Side chains at the interface of a minibinder and a Xanthomonas pseudopilin

Our target was a GspH/FimT family pseudopilin from Xanthomonas: MRSNASVTLCPSNDGATCANSGNWARWIVLRGTEVLRVSEVRPQLLVSVSSAISSANSRIVFRPDGLARDSTGARLLVGAVSICMATTRPPENQRMVAIAGGSRVAITRGTDPQCQTPADAPALM

We started from this 69-residue minibinder: QEEEKEAYLAAQAARMAVRLWYARHVARGRKGARRRFRRLRRLLERFEEMTEEELERDPAYRRFLRELQ

The predicted pose of the binder on its target:
Amino acid sequence: MRSNASVTLCPSNDGATCANSGNWARWIVLRGTEVLRVSEVRPQLLVSVSSAISSANSRIVFRPDGLARDSTGARLLVGAVSICMATTRPPENQRMVAIAGGSRVAITRGTDPQCQTPADAPALM
Amino acid sequence: QEEEKEAYLAAQAARMAVRLWYARHVARGRKGARRRFRRLRRLLERFEEMTEEELERDPAYRRFLRELQ
């Protein structure tokens, strides 16, 4: 029975444990120590996280109430993952995966040829 | 080449979003989360074969985005 365990997304170097890197070229989904999924992108993609996530040791942790919290545990996480190619072609070279509003997820398109670190998503959206 | 890169970006964003969705529902112990995740995975496989223009016109893709919210 594992219904009460937190579930974590994090970068990983070995596909089994969380790394503490800001580069999410490989990421995993963990329930406790059980790996539920492993994902990897091609080298030309830059996958980075906003400061709210990097401040939480490069982890997005869903507690058993289904909510992700910030590094202090006091507030809901408002953050984003940028999936980006450092290119001007295509002109919309970035996709933002945002977490806000009760740990809901949205995807938006963006343009950032430099693939800079993304801003946190606003809570009021 | 541009079209292919756009499709890959869209697919990777969708893949990340589904993983976040799955994590949230598993953490809550939601019944049926695994079945719905399998359905979303199959949709992702289909979407990976589509151009971004085709995705924007596809009613299933629009429903998929709403479900993630």

The binder's first helix lay across the target's strands, over a hydrophobic surface that included Trp27, Phe62, Ile83 and Val105, with Arg37, Arg95 and Arg109 nearby. All structures here were modeled rather than measured, so every effect on binding is a prediction. Each trial was compared with the reference, meaning the best design up to that point.

The first trial was L9T/A17W/L65G. Binder Leu9 sat against target Ile83, Cys84, Met85, Asn93 and Arg95, while binder Ala17 touched target Ile107 and Leu65 grazed it. In this variant, predicted recognition of the target was poorer than in the reference. Thr9 kept only Ile83 and Cys84, a loss of packing that may have outweighed Trp17's new hydrogen bond to the target backbone.

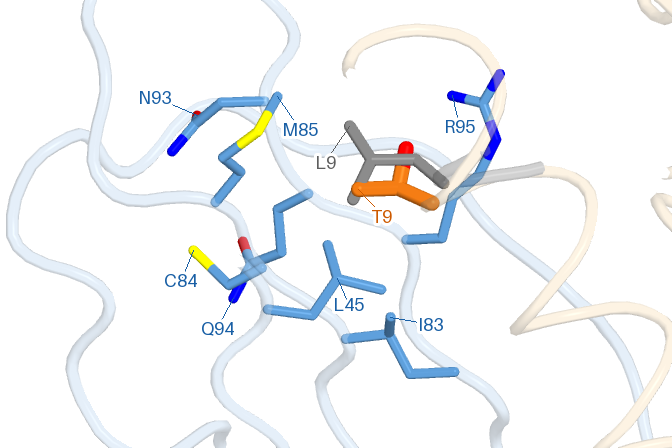
L9T near target Ile83, Cys84 and Met85, with the old side chain gray, the new one orange and target residues blue. These views use one predicted model apiece and draw its polar contacts as dashes; only those that persist from model to model count as bonds in the text.

Next came E6Q/L20Y/A23I. Binder Glu6 touched target Pro90, Leu20 nestled among target Leu9, Ile60, Phe62, Ile99 and Val105, and Ala23 met target Val7 and Phe62. With these replacements, binding was predicted to weaken greatly. Gln6 and Tyr20 both made new hydrogen bonds, but Tyr20 lost target Leu9 and Ile60. A polar ring may have suited that greasy pocket poorly, and Ile23 may have crowded it.

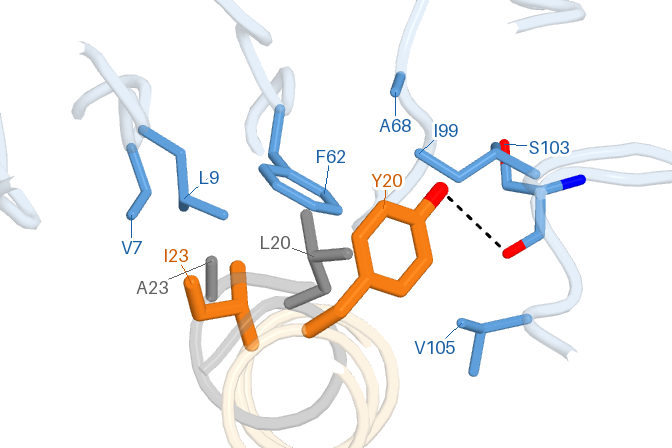
L20Y and A23I near target Val7, Leu9, Phe62 and Ser103.

In M16I/L68V, binder Met16 had rested on target Trp27 and Val97, and Leu68 had just reached target Val105. My read of the prediction: probably no real difference. Ile16 kept both partners and added target Ile83, suggesting that either hydrophobic shape could serve. The starting design remained the reference.

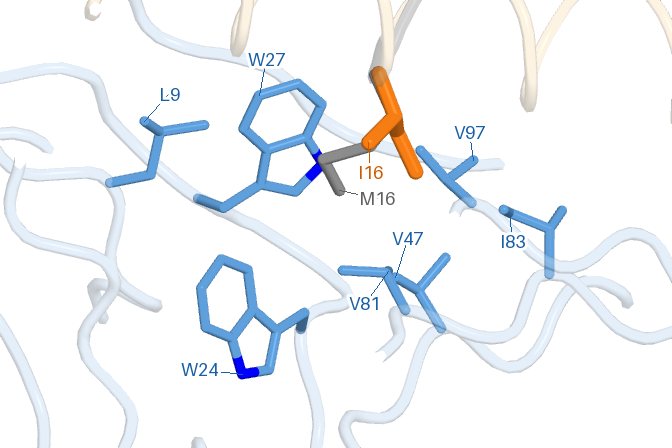
M16I near target Trp27, Ile83 and Val97.

The fourth trial was Y8L/R41E. Binder Tyr8 touched target Arg42 and Leu45 and hydrogen-bonded to the Arg42 backbone. Binder Arg41, on the second helix, sat close to target Arg37. The computed binding outcome, against the reference, was a gain, and both replacements were kept. Leu8 lay against target Arg42 and Met85, and Glu41 formed a salt bridge with Arg37. Turning repulsion into attraction was a plausible cause, though neither replacement was tested alone.

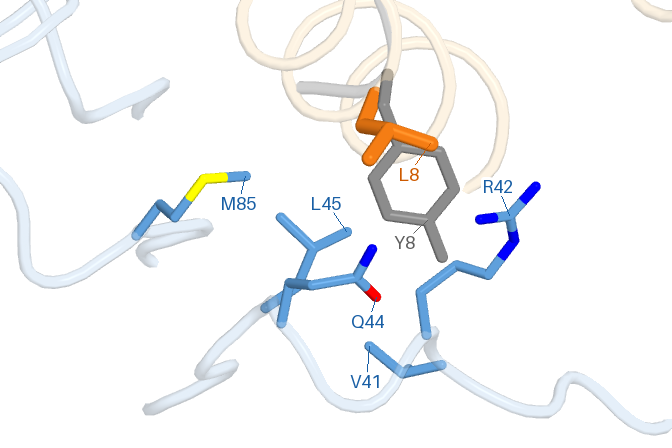
Y8L near target Arg42, Leu45 and Met85.

Then came K5R/E6R/R30I. Binder Lys5 touched target Met85 and Pro90, Glu6 also touched Pro90, and Arg30, in a binder loop, had no steady partner. Introducing these raised predicted binding, and all three entered the reference. Arg5 added hydrogen bonds to target Thr87 and the Arg89 backbone, Arg6 stayed on Pro90, and Ile30 found no partner. Arginine's guanidinium can reach several acceptors, but the credit could not be assigned to one replacement.

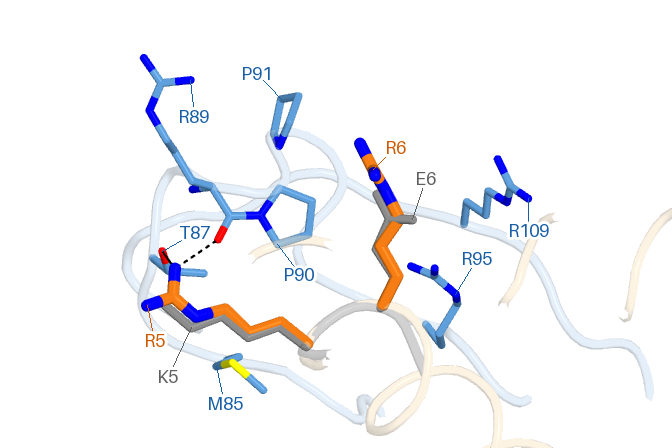
K5R and E6R near target Met85, Thr87, Arg89 and Pro90.

In E2V/L9Q/L20W, binder Glu2 had touched target Arg89 and Pro90, while the two leucines occupied the patches around target Ile83 and Phe62. Modeled recognition of the target was poorer in this variant. Val2 kept its partners and Trp20 found broad hydrophobic contact, though it lost Phe62. Gln9 held only target Asn93. I suspect that a polar amide was a poor substitute for leucine's packing, although tryptophan's bulk may also have mattered.

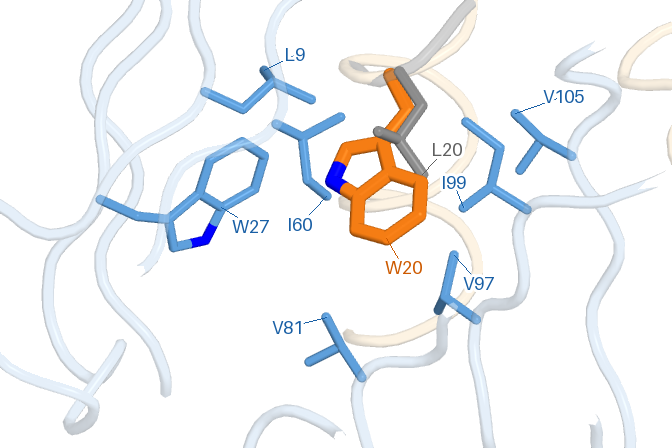
L20W near target Trp27, Ile60, Val97 and Ile99.

The seventh trial was A13L/A23Q/R28T. Binder Ala13 faced target Arg95 and Ile107, Ala23 faced target Val7 and Phe62, and Arg28 lay on the target's Asp65 and Gly66. With these in the binder, binding was expected to weaken. Leu13 added target Ile83, but Gln23 lost Phe62, Thr28 only skimmed the loop, and binder Ala17 lost Ile107. Enlarging the alanines may have kept the helix from seating closely.

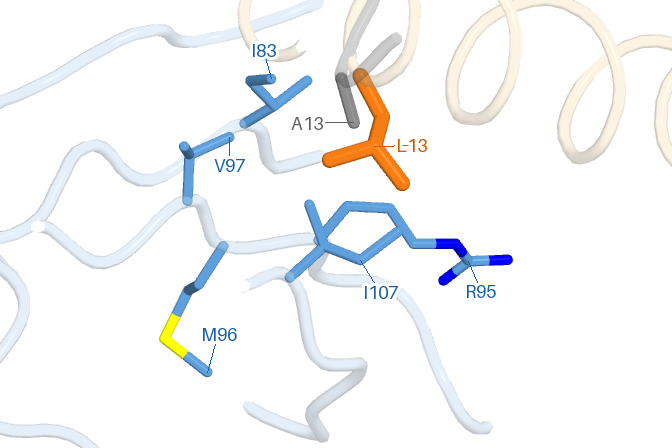
A13L near target Ile83, Arg95 and Ile107.

For Q12E/M16I, binder Gln12 had touched target Val41, Leu45 and Ile83, and Met16 had touched target Trp24, Trp27 and Val97. My read of the model: probably no real change in affinity, so neither was kept. Glu12 held the same partners. Ile16 traded Trp24 for target Val47, Val81 and Ile83, so wider contact did not by itself bring a benefit.

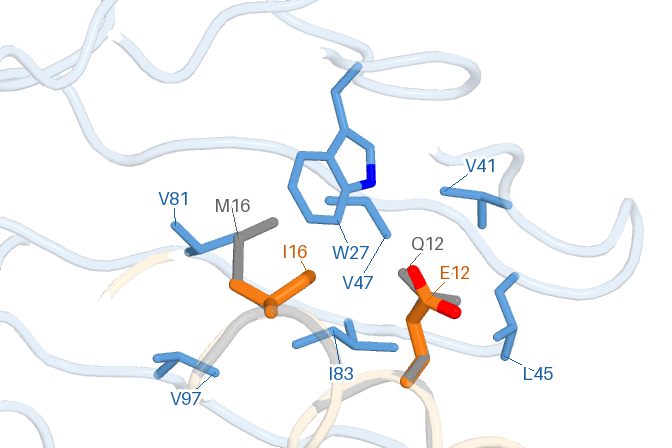
M16I and Q12E near target Trp27, Val41, Leu45 and Ile83.

Next was R5K/A13P/R19I. Binder Arg5 hydrogen-bonded to the target's Thr87 loop, and Ala13 faced target Arg95 and Ile107. Binder Arg19 lay along target Trp27, Val29 and Arg37 and hydrogen-bonded to Ser39. Compared with the reference, the predicted binding outcome was a loss. Lys5 gave up the loop hydrogen bonds, and Ile19 kept only Trp27. Pro13 retained its contacts, but proline lacks a backbone NH and may have strained the helix.

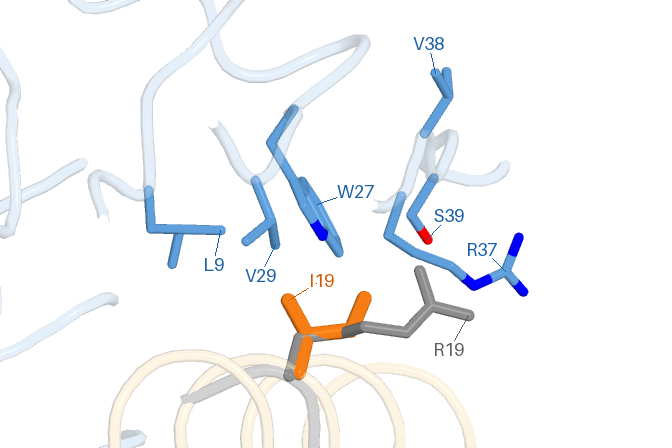
R19I near target Trp27, Val29, Arg37 and Ser39.

R5A/Q12E revisited binder Arg5, bonded to target Thr87 and Arg89, and binder Gln12, beside target Val41. Introducing the pair left predicted binding intact, and the reference stood. Ala5 still touched target Met85 and Pro90, and binder Glu2 regained a salt bridge with Arg89. Arg5's hydrogen bonds therefore seemed dispensable, or at least easily offset.

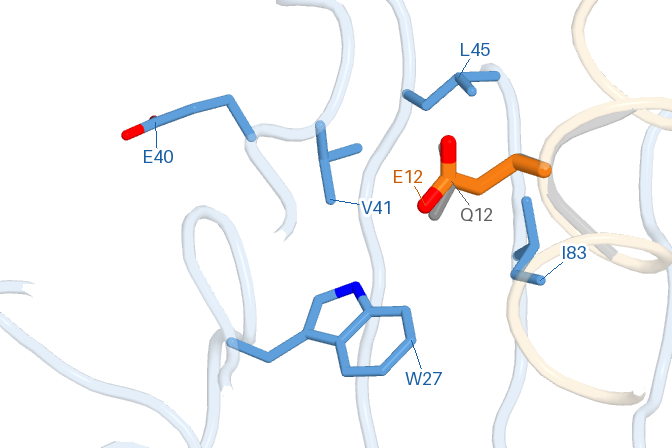
Q12E near target Val41, Leu45 and Ile83.

In R19A/Y22L, binder Arg19 had stretched across the target's strands to Ser39, and binder Tyr22 had leaned on target Leu36. This variant's computed recognition of the target was poorer than the reference's. Ala19 reached only target Trp27, and Leu22 hardly met Leu36. The shorter side chains probably left this edge of the site poorly covered.

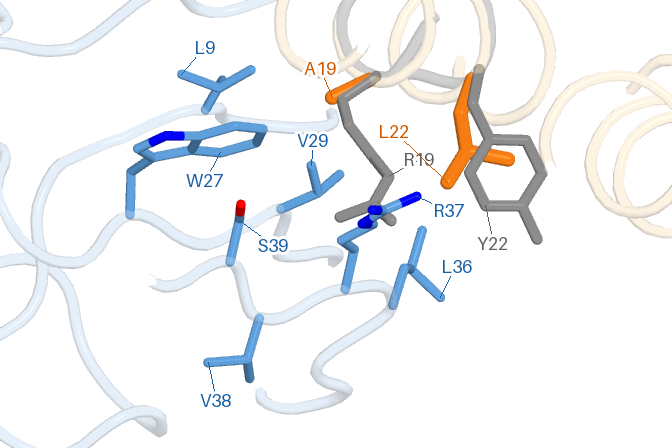
R19A and Y22L near target Trp27, Leu36, Arg37 and Ser39.

The twelfth trial was R5Q/R28Y/F37R. Binder Arg5 and Arg28 touched the target loops around Pro90 and Asp65, and binder Phe37 lay against target Arg37. With these introduced, binding was predicted to weaken. Gln5 lost the hydrogen bonds, as the tolerated alanine had, and Tyr28 kept its partners. The binder's new Arg37 put positive charge beside the target's Arg37, making repulsion my main suspect.

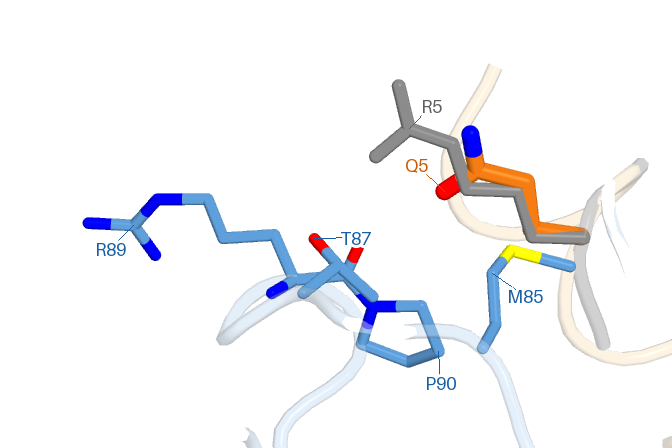
R5Q near target Met85, Thr87, Arg89 and Pro90.

Then came Q12E/R28A/L68V. Binder Gln12 touched target Val41, Leu45 and Ile83, Arg28 lay on target Asp65 and Gly66, and Leu68 grazed target Val105. My read of the prediction: probably a gain in affinity, and this became the reference. Glu12 and Val68 kept their contacts, while Ala28 only brushed the loop. Elsewhere, binder Gln69 gained a backbone hydrogen bond to target Arg104, and binder Glu2 paired with target Arg89. Q12E and L68V had appeared in neutral trials, pointing to R28A or the combination, but the local contacts did not explain the gain.

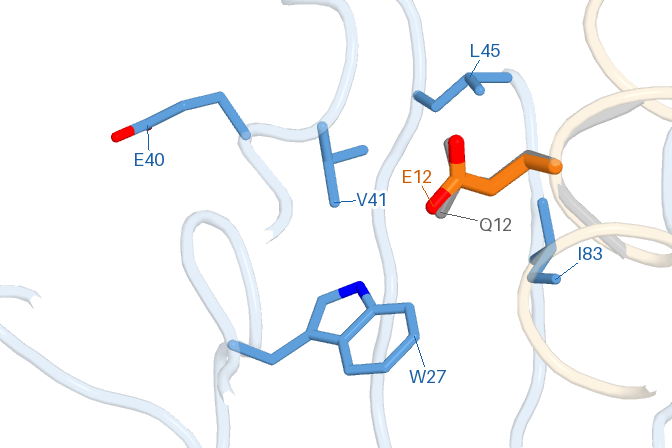
Q12E beside target Val41, Leu45 and Ile83.

In R5A/K31R/L65M, binder Arg5 had bonded to the target's Thr87 loop, Lys31 had no steady partner, and Leu65 had skimmed target Ile107. Against the reference, the modeled binding outcome was a wash, and nothing was carried forward. Met65 settled onto Ile107, Arg31 stayed unengaged, and Ala5 again lacked the hydrogen bonds, supporting the idea that they mattered little.

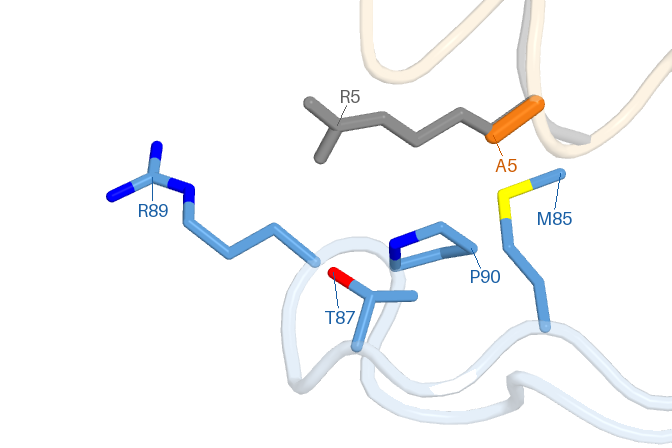
R5A near target Met85, Thr87, Arg89 and Pro90.

Next was E2Y/L9I/A23F. Binder Glu2 paired with target Arg89, binder Leu9 sat in the patch around target Ile83, and Ala23 faced target Val7 and Phe62. Introducing these lowered predicted binding sharply. Tyr2 lost the salt bridge, Ile9 shifted off target Leu45 and Cys84, and Phe23 left Phe62 for target Val29, Leu36 and Arg37. The ring probably could not fit where alanine had, though all three may have contributed.

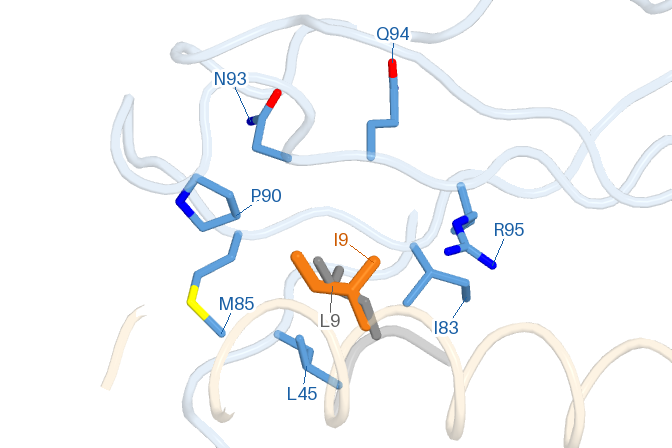
L9I near target Leu45, Ile83, Met85 and Asn93.

In R19W/G29L, binder Arg19 had hydrogen-bonded to target Ser39, and Gly29, in the loop after the first helix, had grazed target Asn4. In this variant, predicted recognition was far poorer than in the reference. Trp19 covered the same strands without that bond, Leu29 had no steady partner, and binder Val26 and Ala27 lost target Val7 and Phe62, respectively. The bulky ring or the loss of a flexible glycine may have displaced the helix end.

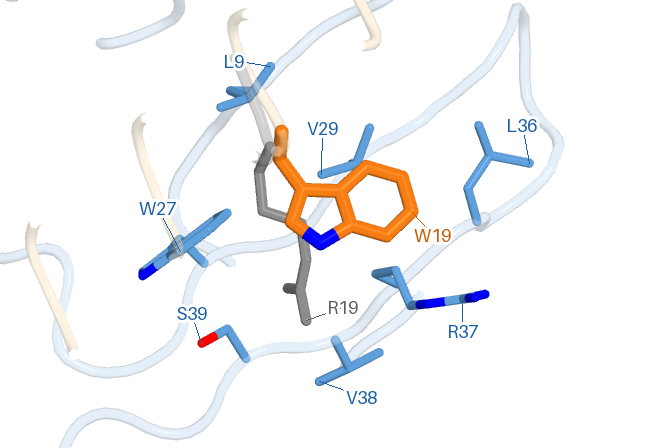
R19W near target Trp27, Val29, Leu36 and Arg37.

The best design overall was that of the thirteenth trial, carrying K5R/E6R/Y8L/Q12E/R28A/R30I/R41E/L68V. It had a confidently modeled interface and was predicted to bind far better than the start: QEEERRALLAAEAARMAVRLWYARHVAAGIKGARRRFRRLERLLERFEEMTEEELERDPAYRRFLREVQ

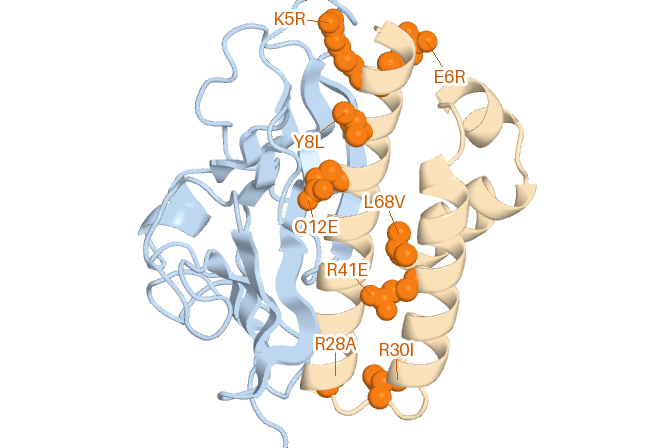
The final complex, with the target pale blue, the binder pale orange and side chains that differ from the start as orange spheres.

So what did this target want from a binder? The predictions favored a closely seated first helix, with leucines at binder positions 9 and 20 on the hydrophobic patches, methionine or isoleucine at 16, and small alanines at 13, 17 and 23. They favored arginine at 19, whose long stem packed on the strands while its tip reached target Ser39. Acidic side chains suited the target's arginines: Glu41 faced Arg37, while Glu52 and Glu56, never varied, paired with the Arg95 and Arg109 patch. Binder positions 5, 12 and 68 were more forgiving, and 28 needed no long side chain.

Because replacements always came in groups, the cautions are inferences. The predictions disfavored designs with polar or beta-branched residues at binder position 9, large aromatics at 20, added bulk at the close-fitting alanines, proline within the helix, loss of Arg19, or extra positive charge facing target Arg37.